Designing a helical minibinder for a BRCT domain from Enterococcus cecorum

This site posed a mixed chemical problem: arginines and lysines lay beside an exposed phenylalanine and a polar loop, so a binder had to accommodate charge, nonpolar surface and hydrogen bonding together. The target was a BRCT domain-containing protein from Enterococcus cecorum, possibly just one domain of it. All structures and binding effects described here were computed, not measured.

Target sequence: MKNKIEGKRFTFTGTLNTMNRHEAEDRVLNLHGIVQQFVSGNTDYLVTGNYQLSLFEPELVTRKRKMADKLLSQGSDLKIINEDIFLEMIKL

The starting minibinder, 85 residues long and the initial working design: MLSYEELVELVAEAYEEAEERFRDIDDYDEDDFDDVFERLLASRILAALGRSTSEDAIDRQIDEMYENGDAFNALWYEYRRRKAA

The two are predicted to dock like this:
């Protein structure tokens, strides 16, 4: 069974349906991942909650999501993942 | 010019104040928590440097924090490590 969390850097935005952010962060830490507050050039994953961000309502777009989009436009390997993918990654 | 230790302390102060502001709010928006924390940290950094803490200055300081996100993530990690000890 392959641990996909170990050594990877995670940042969170939005609200998860199954757990609060502290619980999600603890799950990452227990699997030997790294939790980050800011999205930066070394971030591996931005985990997005289930609510939708409107492209026509800019005040609903978080600074974390804005930075992630900027990094992707610059060729970053950062991945934006939803809760379902995150939950599959922490299944151990 | 703020030392590593001063910056870790500012991170701790800002985060703990944000936690206090949300202590009694059930089901708070965690993105609102992030915004409060980042604004408090930016304001404390500006004040410690003797600079303006206007809304525009705070916004620019947060932009700088994201542009230097690797360094601020290291400060965040150190704060969390000390809190757990």
């Amino acid at each position: 069974m392959k641990n996909k969390i170990e050594g990877k850097r995670f940042t969170f935005t939005g609200t998860l349906n199954t757990m609060n952010r502290h619980e999600a962060e603890d799950r990452v830490l227990n699997l030997h991942g790294i939790v980050q507050q800011f999205v930066s050039g070394n971030t591996d994953y931005l985990v997005t909650g289930n609510y939708q961000l409107s492209l026509f309502e800019p005040e609903l777009v978080t600074r974390k999501r804005k930075m992630a989009d900027k990094l992707l436009s610059q060729g970053s390997d950062l991945k934006i993942i939803n809760e379902d993918i995150f939950l599959e990654m922490i299944k151990l | 010019m703020l030392s590593y230790e001063e910056l870790v302390e500012l991170v701790a102060e800002a985060y703990e104040e944000a936690e206090e502001r949300f202590r009694d709010i059930d089901d708070y928006d965690e993105d609102d928590f992030d915004d409060v924390f980042e604004r408090l940290l930016a304001s404390r950094i500006l004040a410690a440097l003797g600079r303006s803490t206007s809304e525009d200055a705070i916004d620019r300081q947060i932009d700088e924090m994201y542009e230097n996100g690797d360094a601020f993530n290291a400060l965040w990690y150190e704060y969390r490590r000390r809190k757990a000890a």

The first design carried I62V, at a helix 3 isoleucine that packed against target R63. The mutation was predicted to be neutral and was not kept. Valine still reached R63, suggesting that the extra carbon contributed little.

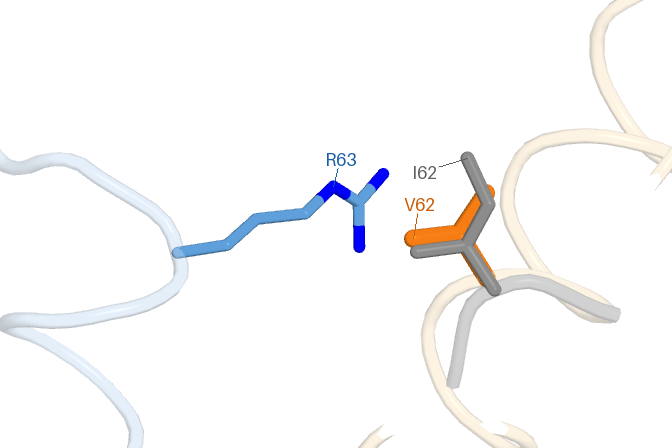
I62V beside target R63, with the old side chain gray, the new one orange and target residues blue. Throughout, dashed lines are the polar contacts of just the one model drawn; a bond that most other predictions lack is treated as absent in the text.

E30P replaced the glutamate at the start of helix 2, which lay against target R21 and hydrogen-bonded to its backbone. This design was predicted to bind better and became the working design. Proline kept the packing without the hydrogen bond, and the salt bridges to target R63 passed from binder D59 and D63 to D35 and E38. Proline suits the first turn of a helix and may have steadied this one.

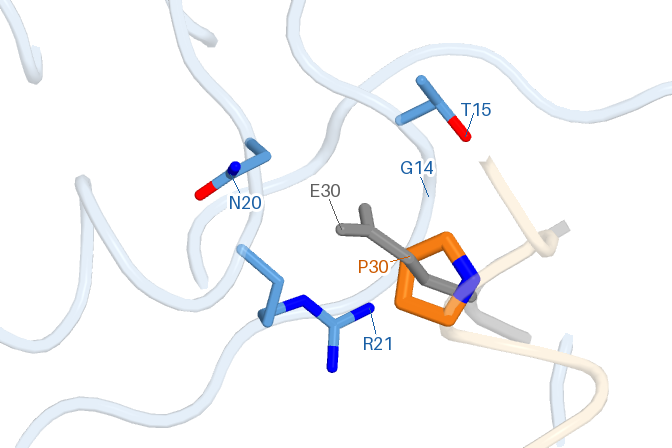
E30P with target G14, T15, N20 and R21.

Y66A, D70Q, N73L and R80F were combined in helix 3. Y66 had packed against target F38, R63, K64 and M67, D70 had hydrogen-bonded to target S40, and N73 had bonded to the backbone of target Q37 and F38; R80 had no stable partner. Predicted binding was far worse, and no reliable pose emerged. Losing the ring and the backbone bonds together was a plausible cause.

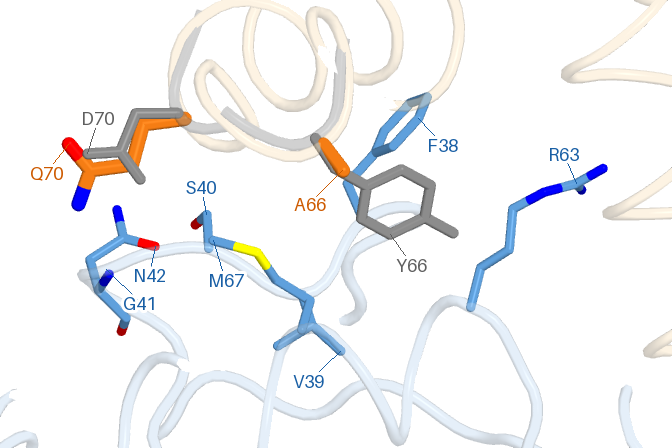
Y66A and D70Q laid onto the earlier pose, with target F38, S40, N42, R63 and M67.

D29L changed a loop aspartate that only grazed target T15. Predicted binding was essentially unchanged, so the working design stood. Leucine rested against target Q52, a peripheral contact that apparently added little.

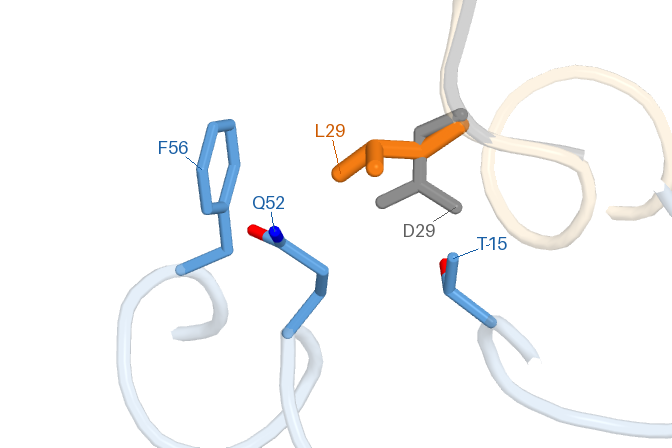
D29L with target T15, Q52 and F56.

Y66V, made alone, altered the tyrosine that spanned target F38, R63, K64 and M67. It gave a poorer predicted binder. Valine reached only M67, probably being too short to cover the phenylalanine and the nonpolar stems of the basic residues.

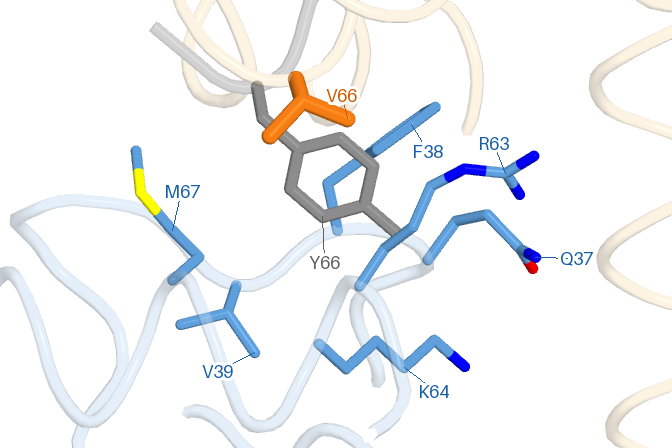
Y66V with target F38, R63, K64 and M67.

D34E lengthened the helix 2 aspartate that formed salt bridges with target R21 and K64. The mutation was predicted to be deleterious. Both bridges survived, but the carboxylate now sat near target E25, where it may have been repelled. Target R63 also reverted to binder D59 and D63.

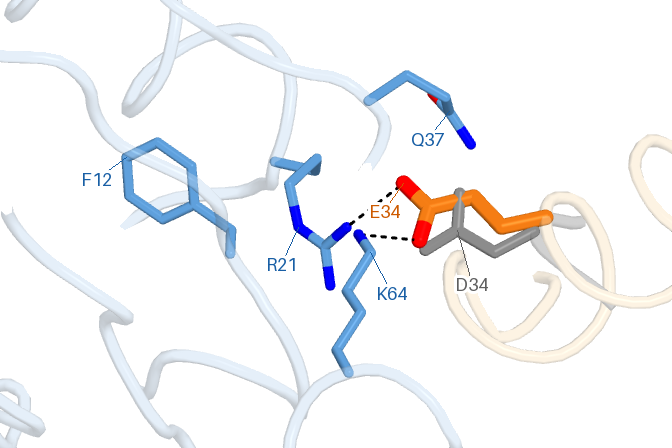
D34E with target F12, R21, Q37 and K64.

R39M, G69A, F72L and R80V came next. R39 had sat near the like charge of target R63, G69 had brushed target F38 and S40, F72 had packed on F38, and R80 had been free. The design was predicted to bind much worse. M39 and V80 found no partners, A69 pressed on S40 and L72 still met F38. Crowding at 69 or loss of the ring at 72 could have outweighed any relief of repulsion.

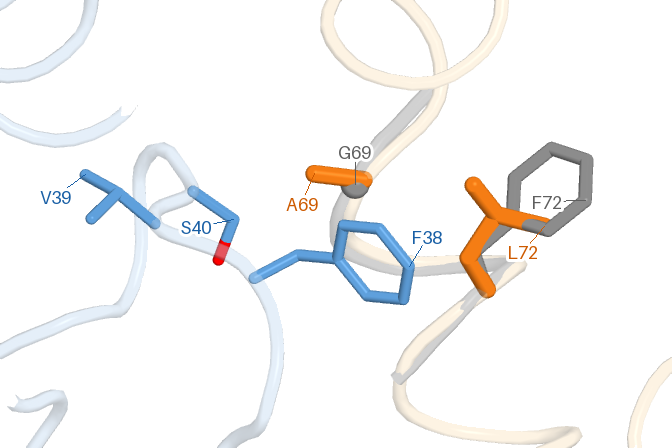
G69A and F72L with target F38, V39 and S40.

Another design joined P30A, D31S, E38Y and N73V. P30 had packed on target R21, while D31 had bridged to it and hydrogen-bonded to target T13 and G14. E38 had paired with target R63, and N73 had held the backbone of target Q37 and F38. This was a far poorer predicted binder, with no dependable placement. Valine cannot make asparagine's side-chain hydrogen bonds, but blame could not be assigned to one mutation.

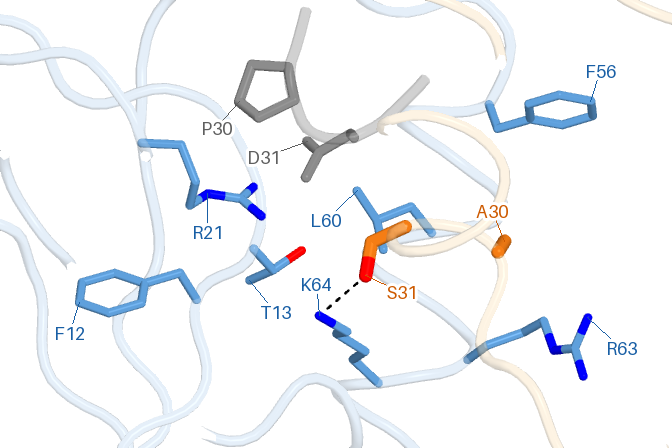
D31S and P30A with target T13, R21, R63 and K64.

G69H put a ring on the helix 3 glycine that lightly contacted target F38 and S40. The mutation was predicted to be strongly deleterious. Histidine packed against target V39 and S40, and contacts appeared elsewhere, including a salt bridge from binder R80 to target E25. Despite these, the added bulk probably kept the helix from seating closely against the target loop.

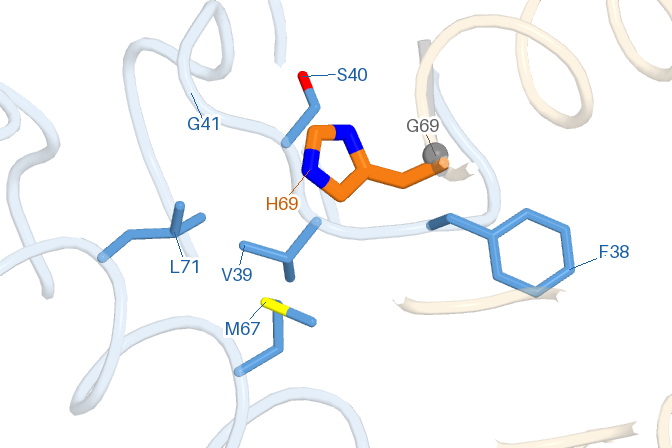
G69H with target F38, V39, S40 and G41.

D35N, D70K, F72L and R80A changed, respectively, a salt bridge partner of target R63, a hydrogen bond partner of target S40, a ring against target F38 and an unengaged arginine. The combination was predicted to bind worse. N35 lay against target F56, K70 against target N42 and L72 against F38, while A80 made no contact. Weaker charge complementarity with the basic site may have contributed.

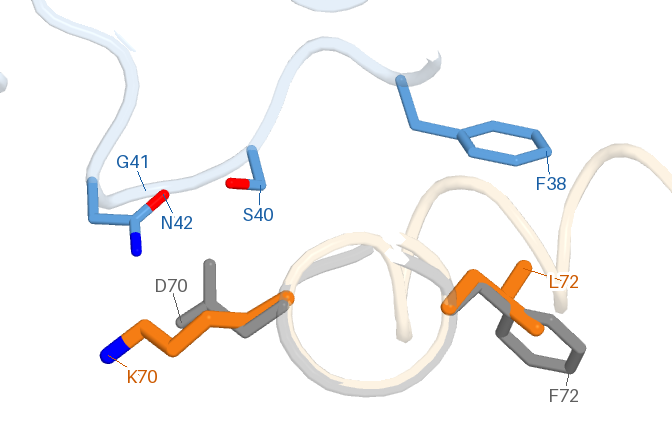
D70K and F72L with target F38, S40, G41 and N42.

Y66T returned to the tyrosine lying across target F38, R63, K64 and M67. This design was a poorer predicted binder. Like valine, threonine touched only M67, suggesting that a hydroxyl could not substitute for the ring's reach.

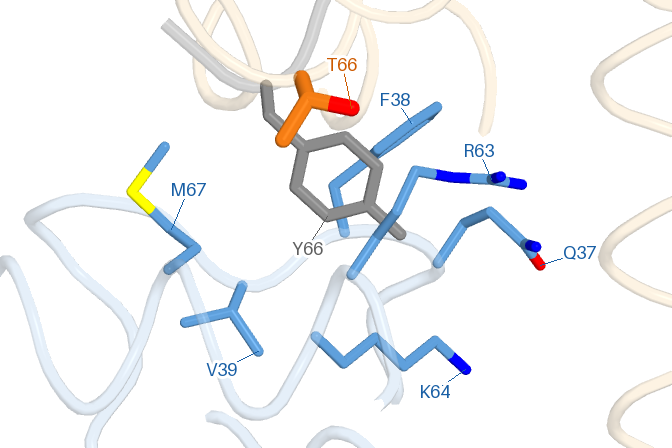
Y66T with target F38, R63, K64 and M67.

P30T exchanged the proline that rested on target R21. It was predicted to be deleterious. Threonine kept the packing and added a hydrogen bond to R21. Since glutamate had also made a hydrogen bond here and fared worse than proline, backbone rigidity seemed to matter more than polar contact.

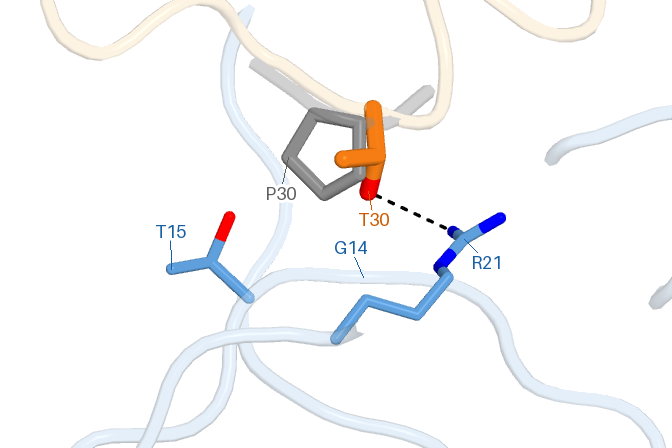
P30T with target G14, T15 and R21.

D31T replaced the aspartate that bridged to target R21 and hydrogen-bonded to target T13 and the G14 backbone. The mutation was predicted to be neutral and was not adopted. Threonine merely skimmed G14, while binder N73 gained a hydrogen bond to target S40. The contacts did not clearly explain why so large a loss was tolerated.

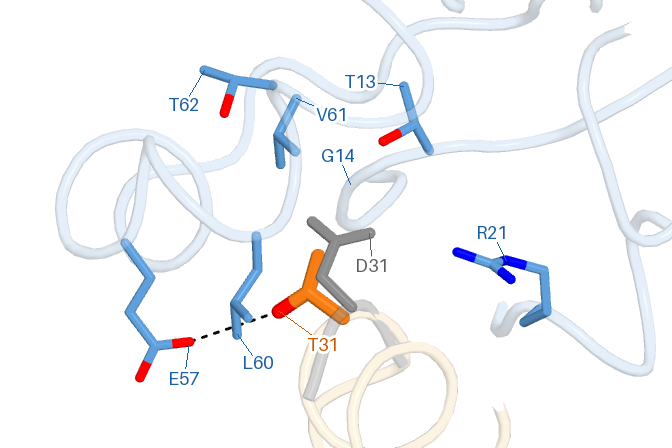
D31T with target T13, G14, R21 and T62.

D31E, I62V, E67P and F72Y altered residues that had engaged target T13, G14 and R21, packed on target R63, bridged to target K70 and packed on target F38, in that order. The design was predicted to bind far worse. E31 kept its bonds and also reached target Y51, V62 and Y72 kept their partners, and P67 lost the salt bridge. A proline within helix 3, beside binder Y66, was the likeliest culprit because it breaks helical hydrogen bonding, though it was not tested alone.

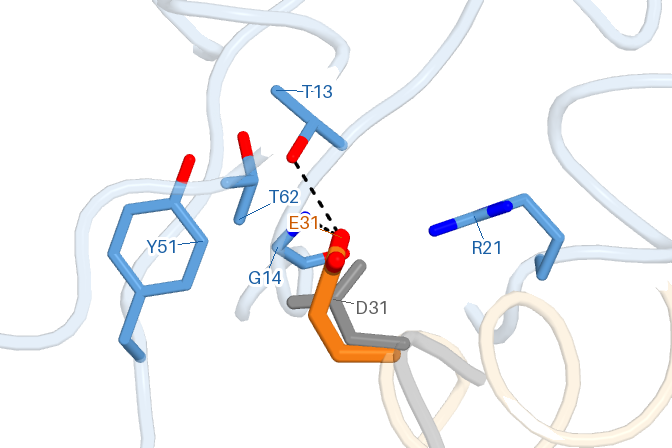
D31E with target T13, G14, R21, Y51 and T62.

D29Q, D31N, E38S and E67D were made together. D29 had grazed target T15, D31 had bonded to target T13, G14 and R21, and E38 and E67 had paired with target R63 and K70, respectively. The set was predicted to be neutral and was left behind. Q29 hydrogen-bonded to T15, N31 held only the G14 backbone, S38 disengaged and D67 retained K70. Binder D59 and D63 took over R63, perhaps compensating for E38.

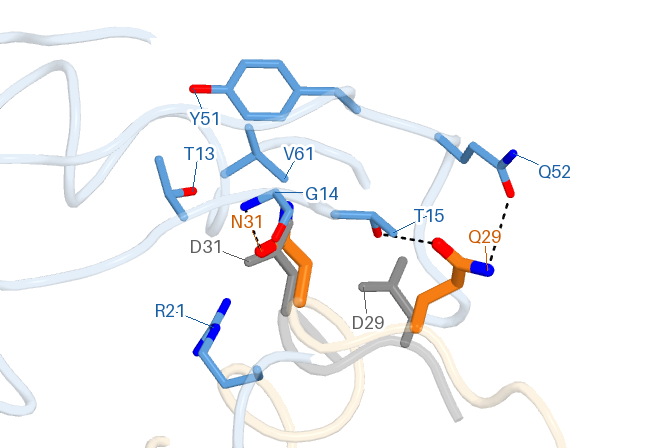
D31N and D29Q with target T13, G14, T15 and R21.

P30D, E38G, R39H and D70Y changed the proline on target R21, the acid and the base near target R63, and the aspartate bonded to target S40. The result was a much poorer predicted binder. D30 still packed on R21, G38 and H39 had no lasting contacts, and Y70 leaned on target N42 without the S40 bond. Removing the proline and introducing a flexible glycine may both have loosened helix 2.

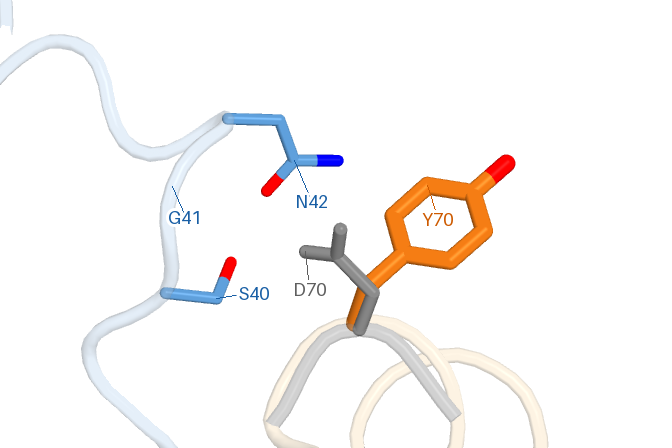
D70Y with target S40, G41 and N42.

P30A, D34N, D35N and D70G replaced that proline along with the aspartates serving target R21 and K64, target R63 and target S40. These mutations were predicted to be deleterious as a group. A30 stayed on R21, but N34 and G70 made only glancing contacts and N35 had no steady partner. Neutral amides cannot form salt bridges, which probably accounted for part of the loss.

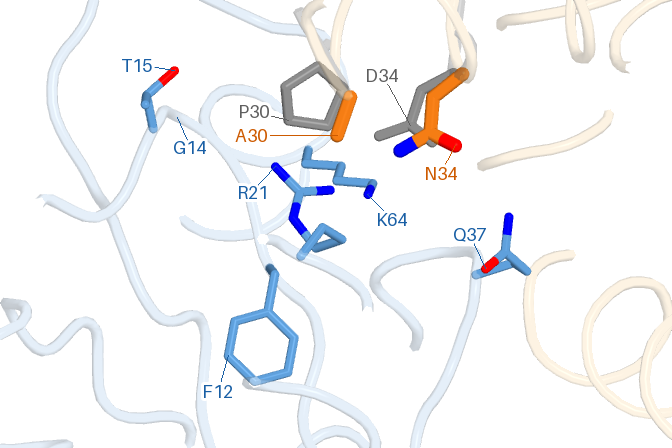
D34N and P30A with target T15, R21, Q37 and K64.

D27G, in a loop, accompanied E55S, D59E and Y77Q in helix 3; none of the old residues had a steady target contact. The design was predicted to bind better and became the working design. G27 and S55 stayed clear of the target, E59 bridged to target R63, and Q77 hydrogen-bonded to the backbone of target V35. Binder Y28 and N73 also gained bonds to target H22 and S40, respectively. The wider polar network plausibly helped, although no mutation was isolated.

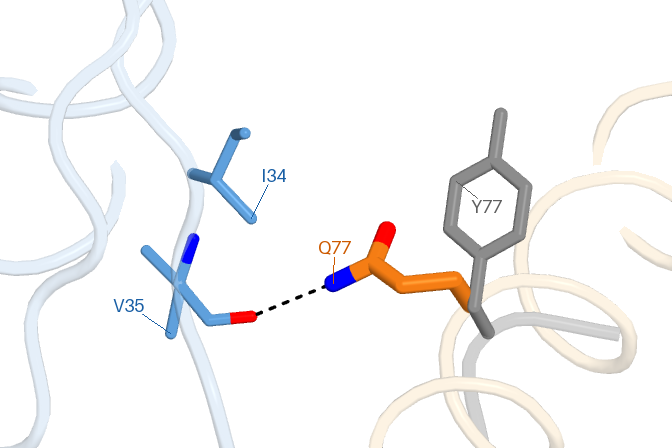
Y77Q with target I34 and V35.

D34Y, E38N, E59D and R80H changed the acid between target R21 and K64, the acids paired with target R63, and an arginine that brushed target L29. Predicted binding was much worse, and the binder could not be placed with confidence. A bulky, uncharged ring at 34 may have been especially disruptive alongside the lost charge at 38.

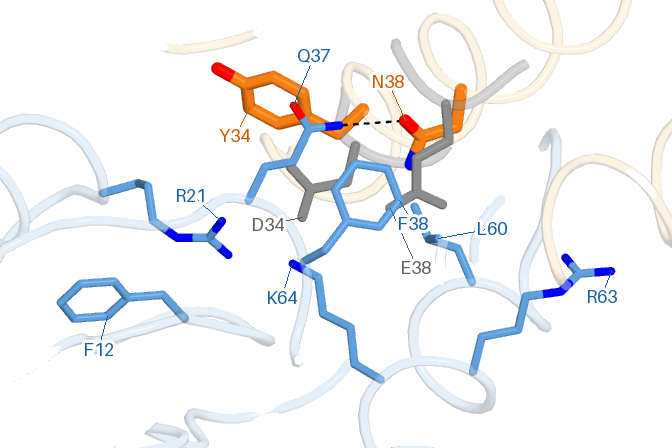
D34Y and E38N with target R21, Q37, R63 and K64.

The best design overall carried D27G, E30P, E55S, D59E and Y77Q. It was predicted to bind better than the start, with a confidently modelled interface.

Its sequence: MLSYEELVELVAEAYEEAEERFRDIDGYDPDDFDDVFERLLASRILAALGRSTSSDAIERQIDEMYENGDAFNALWQEYRRRKAA

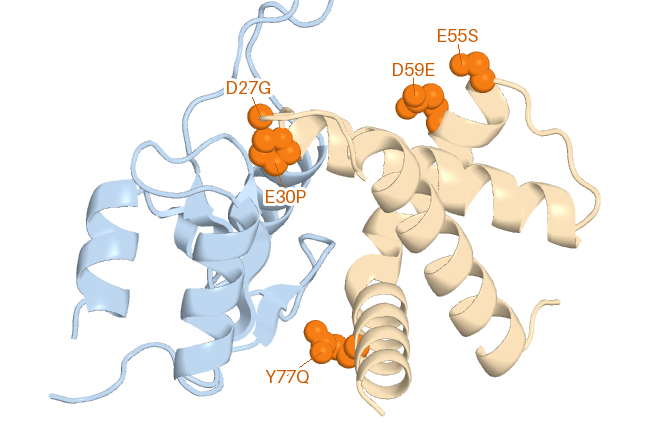
The final complex, with the target pale blue, the binder pale orange and side chains that differ from the start as orange spheres.

The predictions favored an acidic face with an aromatic anchor. The clearest preferences, each tested by single mutations, were binder proline at 30 against target R21, a short acid at 34 between target R21 and K64, tyrosine at 66 across target F38, R63, K64 and M67, and glycine at 69 beside target S40. Target R63 drew acids from binder positions 35, 38, 59 and 63, which appeared able to stand in for one another.

On less direct evidence, the predictions also favored keeping binder F72 against target F38 and offering hydrogen bonds to the target's V35 to N42 stretch through binder D70, N73 and Q77. Binder positions 29, 31 and 62 tolerated the single mutations tried. The changes to avoid were small side chains at 66, bulk at 69, a longer acid at 34 and, probably, proline within helix 3 or the removal of several acids that faced the basic patch.